Sequential replacements in a nanobody directed at a DUF4259 domain-containing protein

The target is a DUF4259 domain-containing protein from Sphingomonadales, and the sequence used may be one domain of it.

Target sequence: MGAWGSKFDENDDAADWLDEFESSPNWLSVDAALDLGEDYVEAPEASIVLAACEVVAAGLGNASPQLSETVVAWAKANSTDAAQRKSAAKHAAERVRDDSELQELWSEAEEFSEWQRHVDETISRL

Starting nanobody, numbered sequentially along the chain: QVQLVESGGGLVQAEGSLRLSCLVSGDTFNIAELGWYRQAPGKQREFVARIRLSGIIDYADSVRGRFTISKDNSKKTLYLQMGSLQPEDTAVYYCRLATLRDYWGQGTQVTVSS

A model of the two together, with the target as the first chain:
Amino acid sequence: MGAWGSKFDENDDAADWLDEFESSPNWLSVDAALDLGEDYVEAPEASIVLAACEVVAAGLGNASPQLSETVVAWAKANSTDAAQRKSAAKHAAERVRDDSELQELWSEAEEFSEWQRHVDETISRL
Amino acid sequence: QVQLVESGGGLVQAEGSLRLSCLVSGDTFNIAELGWYRQAPGKQREFVARIRLSGIIDYADSVRGRFTISKDNSKKTLYLQMGSLQPEDTAVYYCRLATLRDYWGQGTQVTVSS
Repeated sequence: MGAWGSKFDENDDAADWLDEFESSPNWLSVDAALDLGEDYVEAPEASIVLAACEVVAAGLGNASPQLSETVVAWAKANSTDAAQRKSAAKHAAERVRDDSELQELWSEAEEFSEWQRHVDETISRL
Repeated sequence: QVQLVESGGGLVQAEGSLRLSCLVSGDTFNIAELGWYRQAPGKQREFVARIRLSGIIDYADSVRGRFTISKDNSKKTLYLQMGSLQPEDTAVYYCRLATLRDYWGQGTQVTVSS
């Protein structure tokens, strides 16, 4: 995984997941991303969680401007399904923010507070 | 630029021991999570052991009690001491160095004969 910024789509793992998602949007992919076990969450999984959370937020009417218009339109057309995933998305994003490899790696970067702010903003829209 | 070079693999009898080493070049050793993963033929790569940035050490259940991960910061080397080896431990072992980018070694083959 390579990151070039601290926003949810500014890394290879999230970008790749979002590209595949846009080609065939579905809630099963979102559910798979949000289904975190009790084990340590590695950074690629964590990055994909945040991207999936942005899909859910878009379905709630709170889309990030960085999410593609195609994905936003699909998510809004499926808003009842998005609403059903609100709690799972929020819980997964909080897990990434507080207890993940991704958080540990960002904690060593100068941009840590900026990354934390971005994750908190995602959570606030869920 | 980061390069990882594994060594120490080989053929060993069941119940035997091996010590894997991973020499890391570059300046990121001290700020990275470090780990060992393995892949048997026809299977997905699986987690073996890691040292988190916090210093917490995790092991896969299948190796807990038999394997020990450690590092030497001055030599920029990650180690995996493998004891009580069984045929199911046969795999290519990869070291991983994780920053906001993942780096992987080329792998070293471990073969455990019955």

All structures and binding outcomes described here are computed, and none has been measured in an experiment.

Trial 1 tests glutamate 33 to phenylalanine in CDR1 of the starting design, the first parent. Glu33 hydrogen-bonds to the target's Tyr40 and lies against Tyr40 and Glu101, with its negative charge close to the target's Glu101 and Glu104. Computed binding is about unchanged, so the parent stays. Phe33 keeps the contacts with Tyr40 and Glu101 and adds Glu104 and Leu105. A likely reading is that relief from like charges and added nonpolar contact roughly offset the lost hydrogen bond.

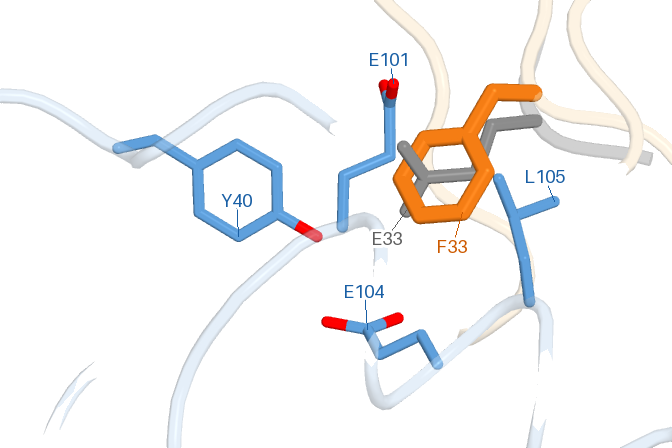
Close-up of glutamate 33 to phenylalanine, with the old side chain in gray, the new one in orange and target residues Tyr40, Glu101, Glu104 and Leu105 in blue. Here and below, any dashes link polar atoms that lie close in one sampled model; the description keeps to bonds found in a majority of the models.

Trial 2 returns to the starting design and changes leucine 53 to arginine in CDR2. Leu53 rests against Glu104 and Leu105 on a target helix. The variant is predicted to bind far worse, and the parent is kept. The model settles on no definite placement for Arg53, so its contacts cannot be read. Arginine could in principle attract Glu104, but it would also put a charge beside Leu105, which may be part of the problem.

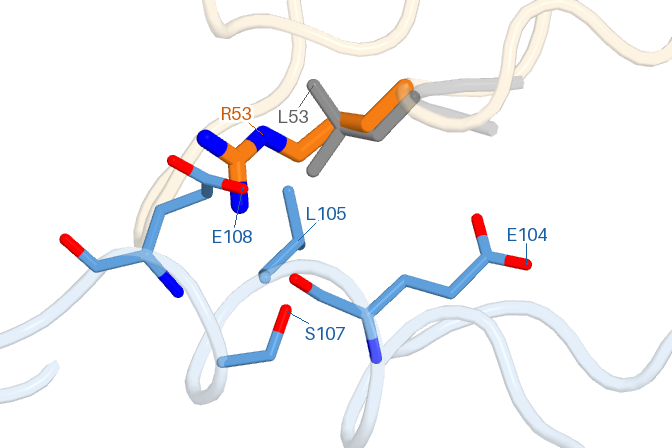
Close-up of leucine 53 to arginine, the variant laid onto the earlier design's pose, with target residues Glu104, Leu105, Ser107 and Glu108.

Trial 3 replaces aspartate 102 with isoleucine near the end of CDR3. Asp102 contributes a backbone-to-backbone hydrogen bond with the target's Met1, and its side chain has no listed contact. The variant is a better predicted binder and becomes the parent. Ile102 keeps the backbone bond and now sits against Pro44. Elsewhere, the backbone of Leu53 gains a hydrogen bond to Glu104, while Leu100 loses its backbone bond with Ala3 and Arg101 its contact with Gly2. The gain probably owes something to a nonpolar side chain meeting nonpolar Pro44.

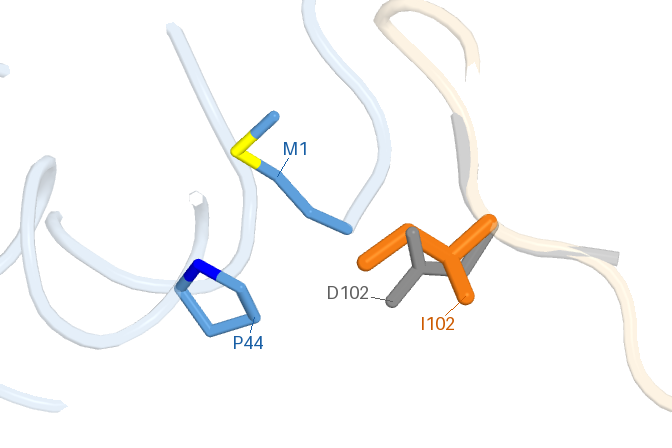
Close-up of aspartate 102 to isoleucine, with target residues Met1 and Pro44.

Trial 4, on the parent carrying Ile102, changes alanine 98 to leucine in CDR3. Ala98 makes only marginal contact with Glu101 and Leu105. By the model, the variant is much less likely to bind, and the parent stands. No reliable placement emerges for Leu98. Since leucine is much bulkier than alanine, a lack of room is a plausible cause.

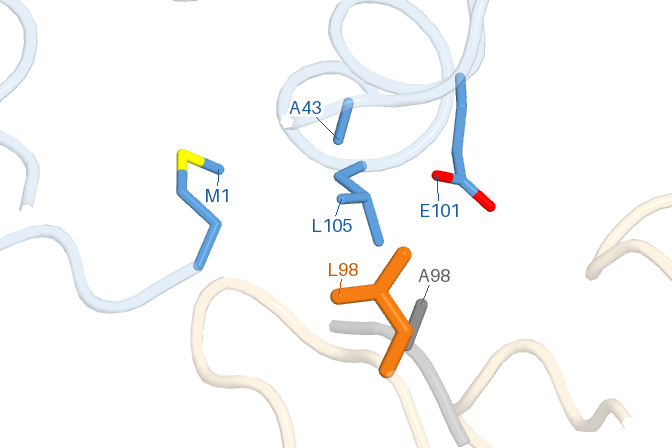
Close-up of alanine 98 to leucine, with target residues Met1, Ala43, Glu101 and Leu105.

Trial 5 combines arginine 52 to histidine in CDR2 with the same alanine 98 to leucine. Arg52 lies against the target's Tyr40, and Ala98 is again only lightly engaged with Glu101 and Leu105. Predicted affinity falls sharply, so neither replacement is carried forward. Neither new side chain has a dependable position. Leu98 alone gave a similarly large loss, so this pair says little about His52.

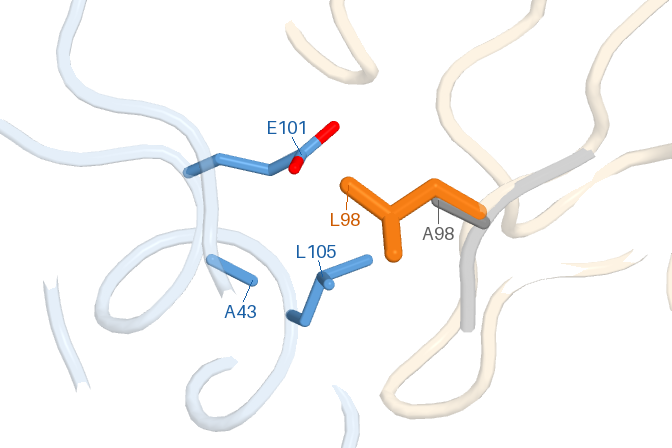
Close-up of alanine 98 to leucine, the variant laid onto the earlier design's pose, with target residues Ala43, Glu101 and Leu105.

Trial 6 goes back to position 33, with glutamate 33 to tyrosine. In the parent, Glu33 still bonds to Tyr40, touches Glu101 and sits near the negative charges of Glu101 and Glu104. Computed binding goes down by a large margin, and Glu33 is retained. The model gives no settled pose for Tyr33. Tyrosine differs from the phenylalanine of the first trial by one hydroxyl group, but that comparison crosses two parents, and the contacts do not explain the loss.

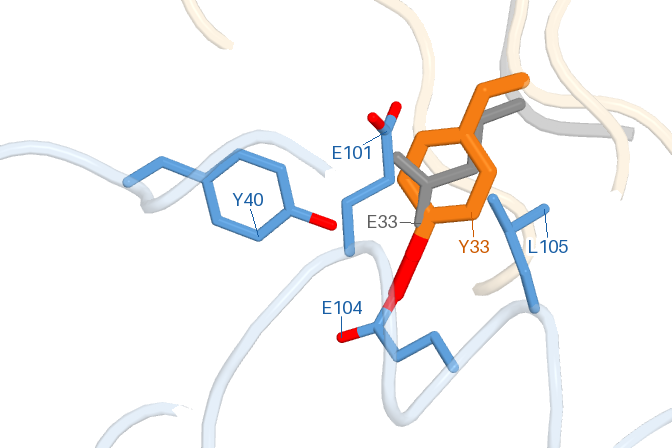
Close-up of glutamate 33 to tyrosine, with target residues Tyr40, Glu101, Glu104 and Leu105.

Trial 7 tests leucine 100 to valine in CDR3. Leu100 fits against Leu105 and Trp106, nonpolar residues of a target helix. The variant is predicted to bind far worse, leaving the parent in place. The position of Val100 is not resolved with any confidence. Valine is also nonpolar but shorter, so it may fill this contact less well.

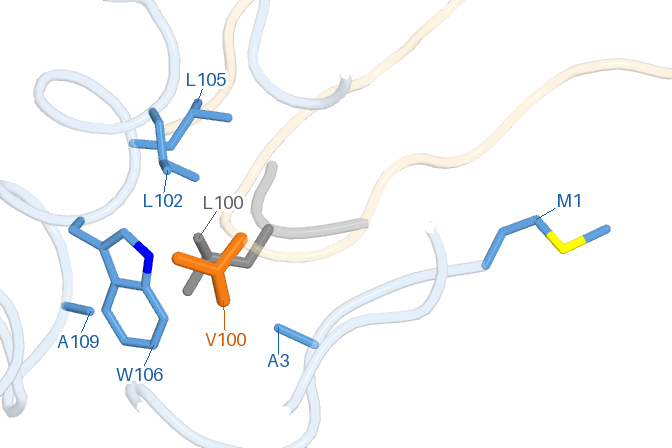
Close-up of leucine 100 to valine, with target residues Met1, Ala3, Leu102, Leu105, Trp106 and Ala109.

Trial 8 changes aspartate 58 to tyrosine in CDR2. Asp58 lies at the edge of the interface, in slight contact with Tyr40. This is a poorer predicted binder, and the parent is kept. Tyr58 finds no steady partner on the target, although the binder's Arg52 gains salt bridges with Asp99 and Glu104. Those added charge pairs evidently do not rescue the computed result, and the contacts do not show why.

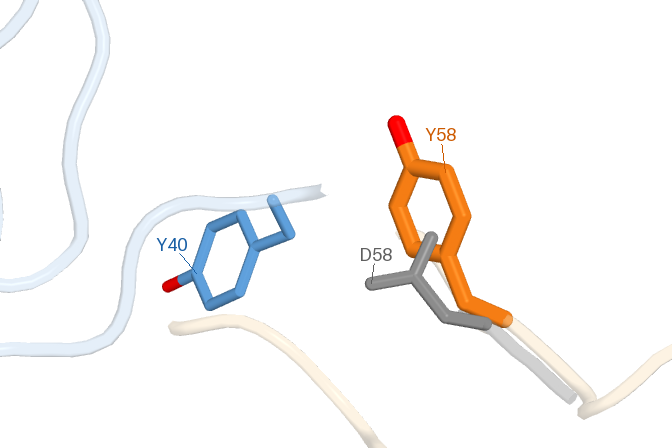
Close-up of aspartate 58 to tyrosine, with target residue Tyr40.

Trial 9 pairs glutamate 33 to arginine in CDR1 with arginine 101 to lysine in CDR3. Glu33 has the Tyr40 and Glu101 contacts already described, and Arg101 lightly meets Met1 and Gly2 in a target loop. Predicted affinity drops steeply, and both replacements are discarded. Neither new residue is placed with confidence. A positive charge at 33 might be expected to suit Glu101 and Glu104, yet the pair fails in the model, and the trial cannot tell which replacement is responsible.

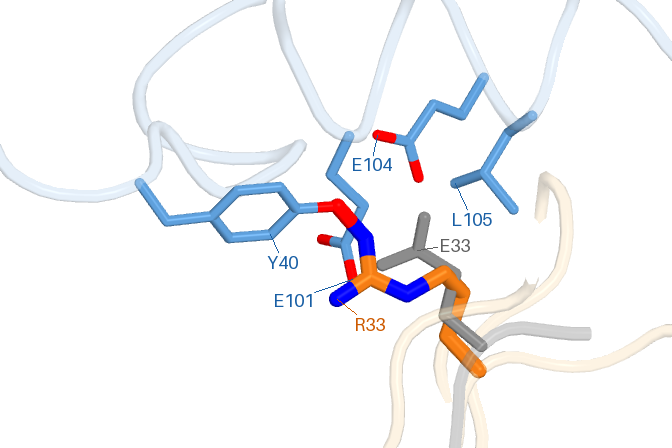
Close-up of glutamate 33 to arginine, with target residues Tyr40, Glu101, Glu104 and Leu105.

Trial 10 replaces leucine 100 with proline. The residue leaving is the one set against Leu105 and Trp106. The model rates the variant much less likely to bind, so Leu100 remains. Pro100 has no trustworthy pose. Proline's rigid ring restricts the backbone, which may disturb the CDR3 loop.

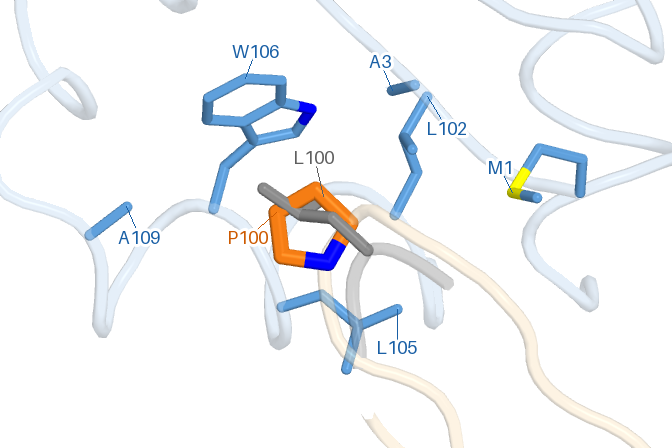
Close-up of leucine 100 to proline, with target residues Met1, Ala3, Leu102, Leu105, Trp106 and Ala109.

Trial 11 puts tyrosine at the same position, where Leu100 meets Leu105 and Trp106. Computed binding again falls far below that of the parent, which is unchanged. Tyr100 is left without a clear placement. Its larger, partly polar side chain may not fit where leucine does.

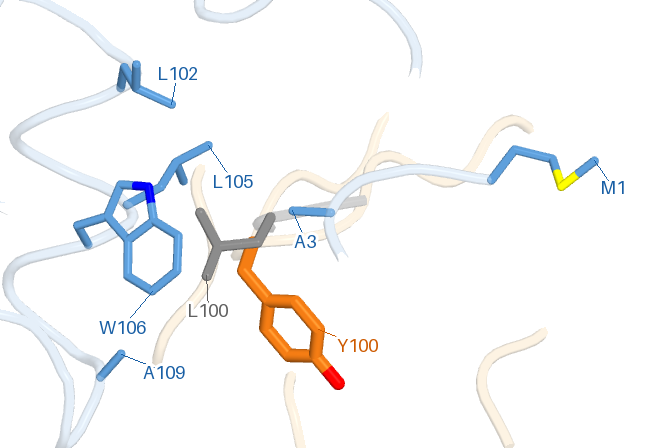
Close-up of leucine 100 to tyrosine, with target residues Met1, Ala3, Leu102, Leu105, Trp106 and Ala109.

Trial 12 combines glutamate 33 to isoleucine with leucine 100 to methionine. Glu33 bonds to Tyr40 and touches Glu101 amid like charge, while Leu100 covers Leu105 and Trp106. Together they are predicted to bind better, and both enter the parent. Ile33 gives up Tyr40 but reaches Glu101, Glu104 and Leu105; Met100 keeps both of leucine's contacts. Arg96 also gains a salt bridge with Glu42. Removing a negative charge near two glutamates probably helps, but the two replacements are not separated, so neither can claim the improvement.

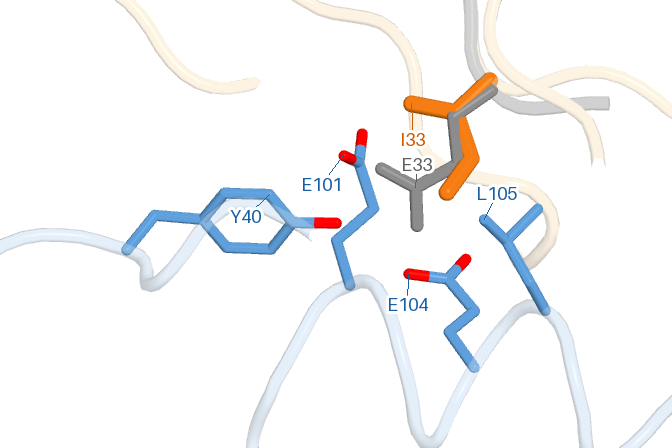
Close-up of glutamate 33 to isoleucine, with target residues Tyr40, Glu101, Glu104 and Leu105.

Trial 13, on this new parent, changes arginine 101 to serine in CDR3. Arg101 lies along Met1 and Gly2. Predicted affinity is about the same, and the parent is retained. Ser101 keeps only a faint contact with those two residues, which suggests that the long arginine side chain contributes little here.

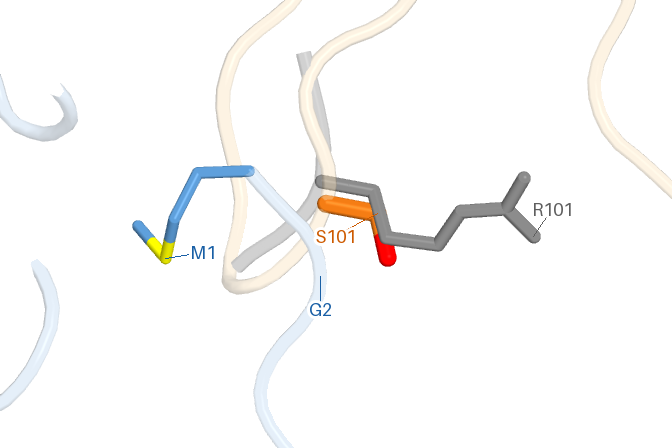
Close-up of arginine 101 to serine, with target residues Met1 and Gly2.

Trial 14 tests arginine 52 to histidine on its own. Arg52 touches Tyr40 alone. The variant is more likely to bind, by the model, and His52 joins the parent. It retains Tyr40 and adds both contact and a hydrogen bond with Glu104. That extra polar partner is a reasonable explanation for the gain.

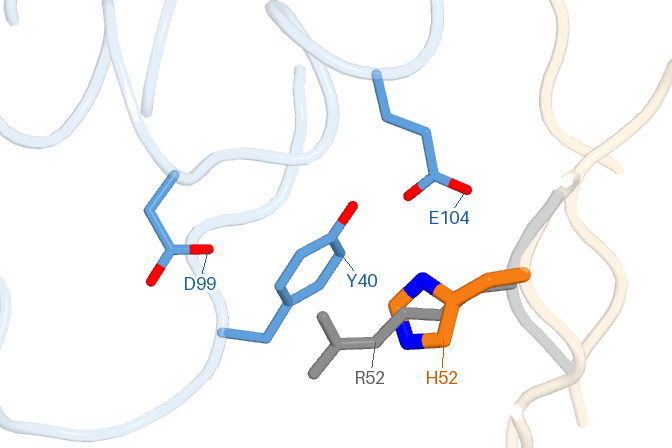
Close-up of arginine 52 to histidine, with target residues Tyr40, Asp99 and Glu104.

Trial 15 changes arginine 50 to proline in CDR2. Arg50 rests against Tyr40 and forms a salt bridge with Glu42. The result is a far poorer predicted binder, and Arg50 stays. Pro50 still touches Tyr40, and the binder's framework Phe47 newly contacts Asp39 and Tyr40, but the salt bridge is gone. Losing the positive charge opposite Glu42 is the likeliest cause visible in the contacts.

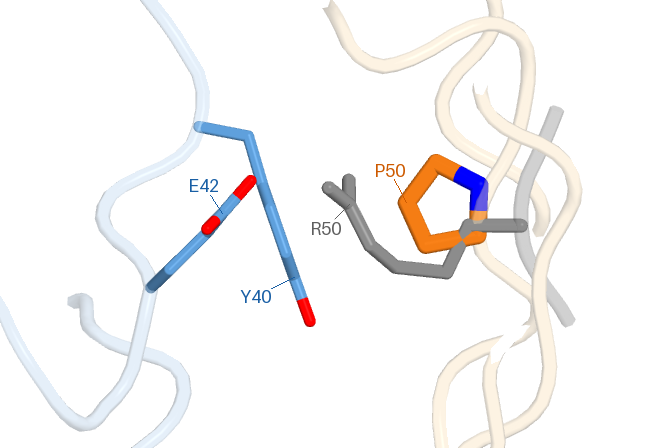
Close-up of arginine 50 to proline, with target residues Tyr40 and Glu42.

Trial 16 replaces alanine 98 with valine, a smaller step than leucine. Ala98 is only loosely in touch with Glu101 and Leu105. Computed binding goes down, and the parent stands. Val98 actually makes fuller contact with both residues, and the backbone of Met100 gains a hydrogen bond with that of Ala3. More contact therefore accompanies a worse prediction; crowding from the added bulk is possible, though the contacts do not prove it.

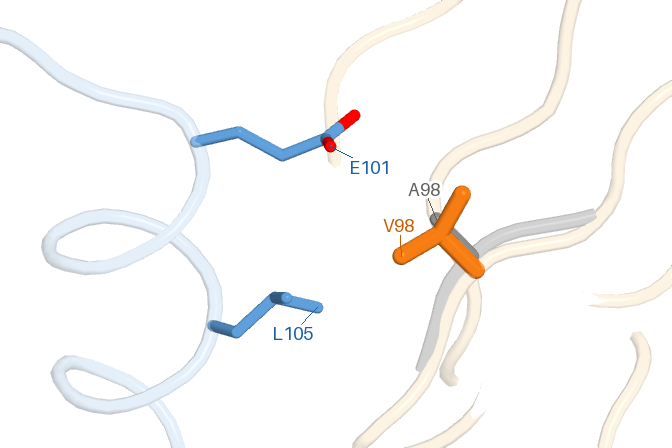
Close-up of alanine 98 to valine, with target residues Glu101 and Leu105.

Trial 17 joins threonine 99 to tyrosine with isoleucine 102 to valine, both in CDR3. Thr99 grazes Leu105, and Ile102 sits against Pro44. The pair is predicted to bind worse and is not adopted. Tyr99 still only grazes Leu105, and Val102 still meets Pro44. Leu53 now touches Leu105, Arg96 touches Glu42 and Met100 touches Ala3. These contacts do not account for the decline, and the two replacements cannot be judged separately.

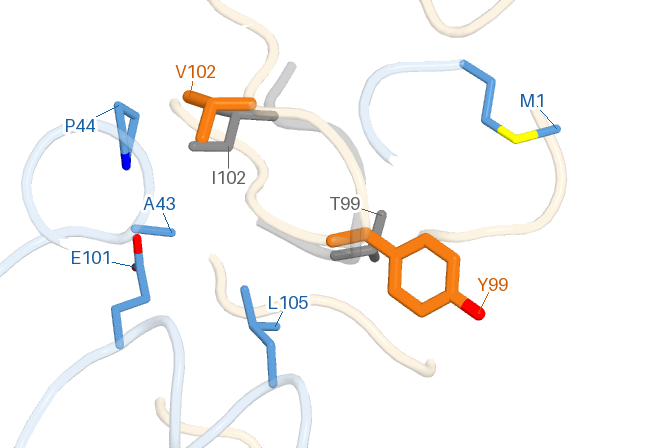
Close-up of isoleucine 102 to valine and threonine 99 to tyrosine, with target residues Met1, Ala43, Pro44, Glu101 and Leu105.

Trial 18 changes arginine 96 to valine in CDR3. Arg96 forms salt bridges with both Glu42 and Glu101. The variant is much less likely to bind, by the model, and Arg96 is kept. Val96 has no well-defined position. An uncharged side chain cannot pair with either glutamate, which fits the size of the loss.

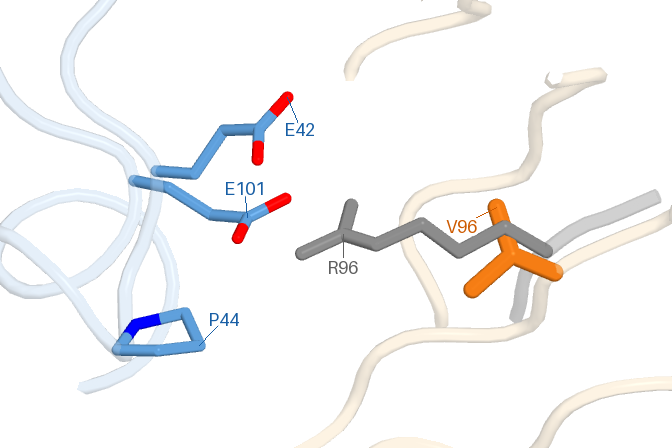
Close-up of arginine 96 to valine, with target residues Glu42, Pro44 and Glu101.

The best design overall is therefore the parent from trial 14, carrying Ile33, His52, Met100 and Ile102. It is predicted to bind far better than the starting nanobody, and its modelled interface is confident.

Final nanobody: QVQLVESGGGLVQAEGSLRLSCLVSGDTFNIAILGWYRQAPGKQREFVARIHLSGIIDYADSVRGRFTISKDNSKKTLYLQMGSLQPEDTAVYYCRLATMRIYWGQGTQVTVSS

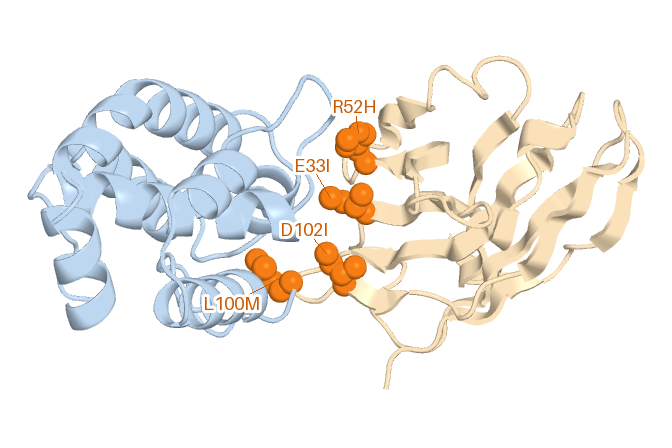
The whole final complex, with the target in pale blue, the binder in pale orange and the side chains that differ from the start as orange spheres.

The predictions favor a binder that matches two features of this target: a cluster of acidic residues and a nonpolar patch. Arginine at 50 and 96 answers the acidic side, pairing with Glu42 and, from 96, with Glu101 as well; replacing either with an uncharged residue costs a great deal. Position 52 favors histidine, which reaches both Tyr40 and Glu104. On the nonpolar side, position 100 needs a flexible, unbranched or leucine-like side chain against Leu105 and Trp106: leucine and methionine serve, while valine, proline and tyrosine fail. Position 102 favors isoleucine over aspartate, beside Pro44, and valine there is unresolved because it was tried only with Tyr99. Leucine suits 53, where arginine fails.

Position 33 is less clear. Isoleucine is favored, though only in company with Met100; phenylalanine roughly matches glutamate, and tyrosine does poorly for reasons the contacts do not reveal. Arginine there failed only alongside Lys101. Position 98 should stay small, since valine is worse and leucine far worse, and aspartate is preferred to tyrosine at 58. Position 101 tolerates serine, so it offers room for change. Above all, the predictions advise against bulk at 98 and against losing the positive charges that face the target's glutamates, and they caution that extra contacts alone do not ensure a better design.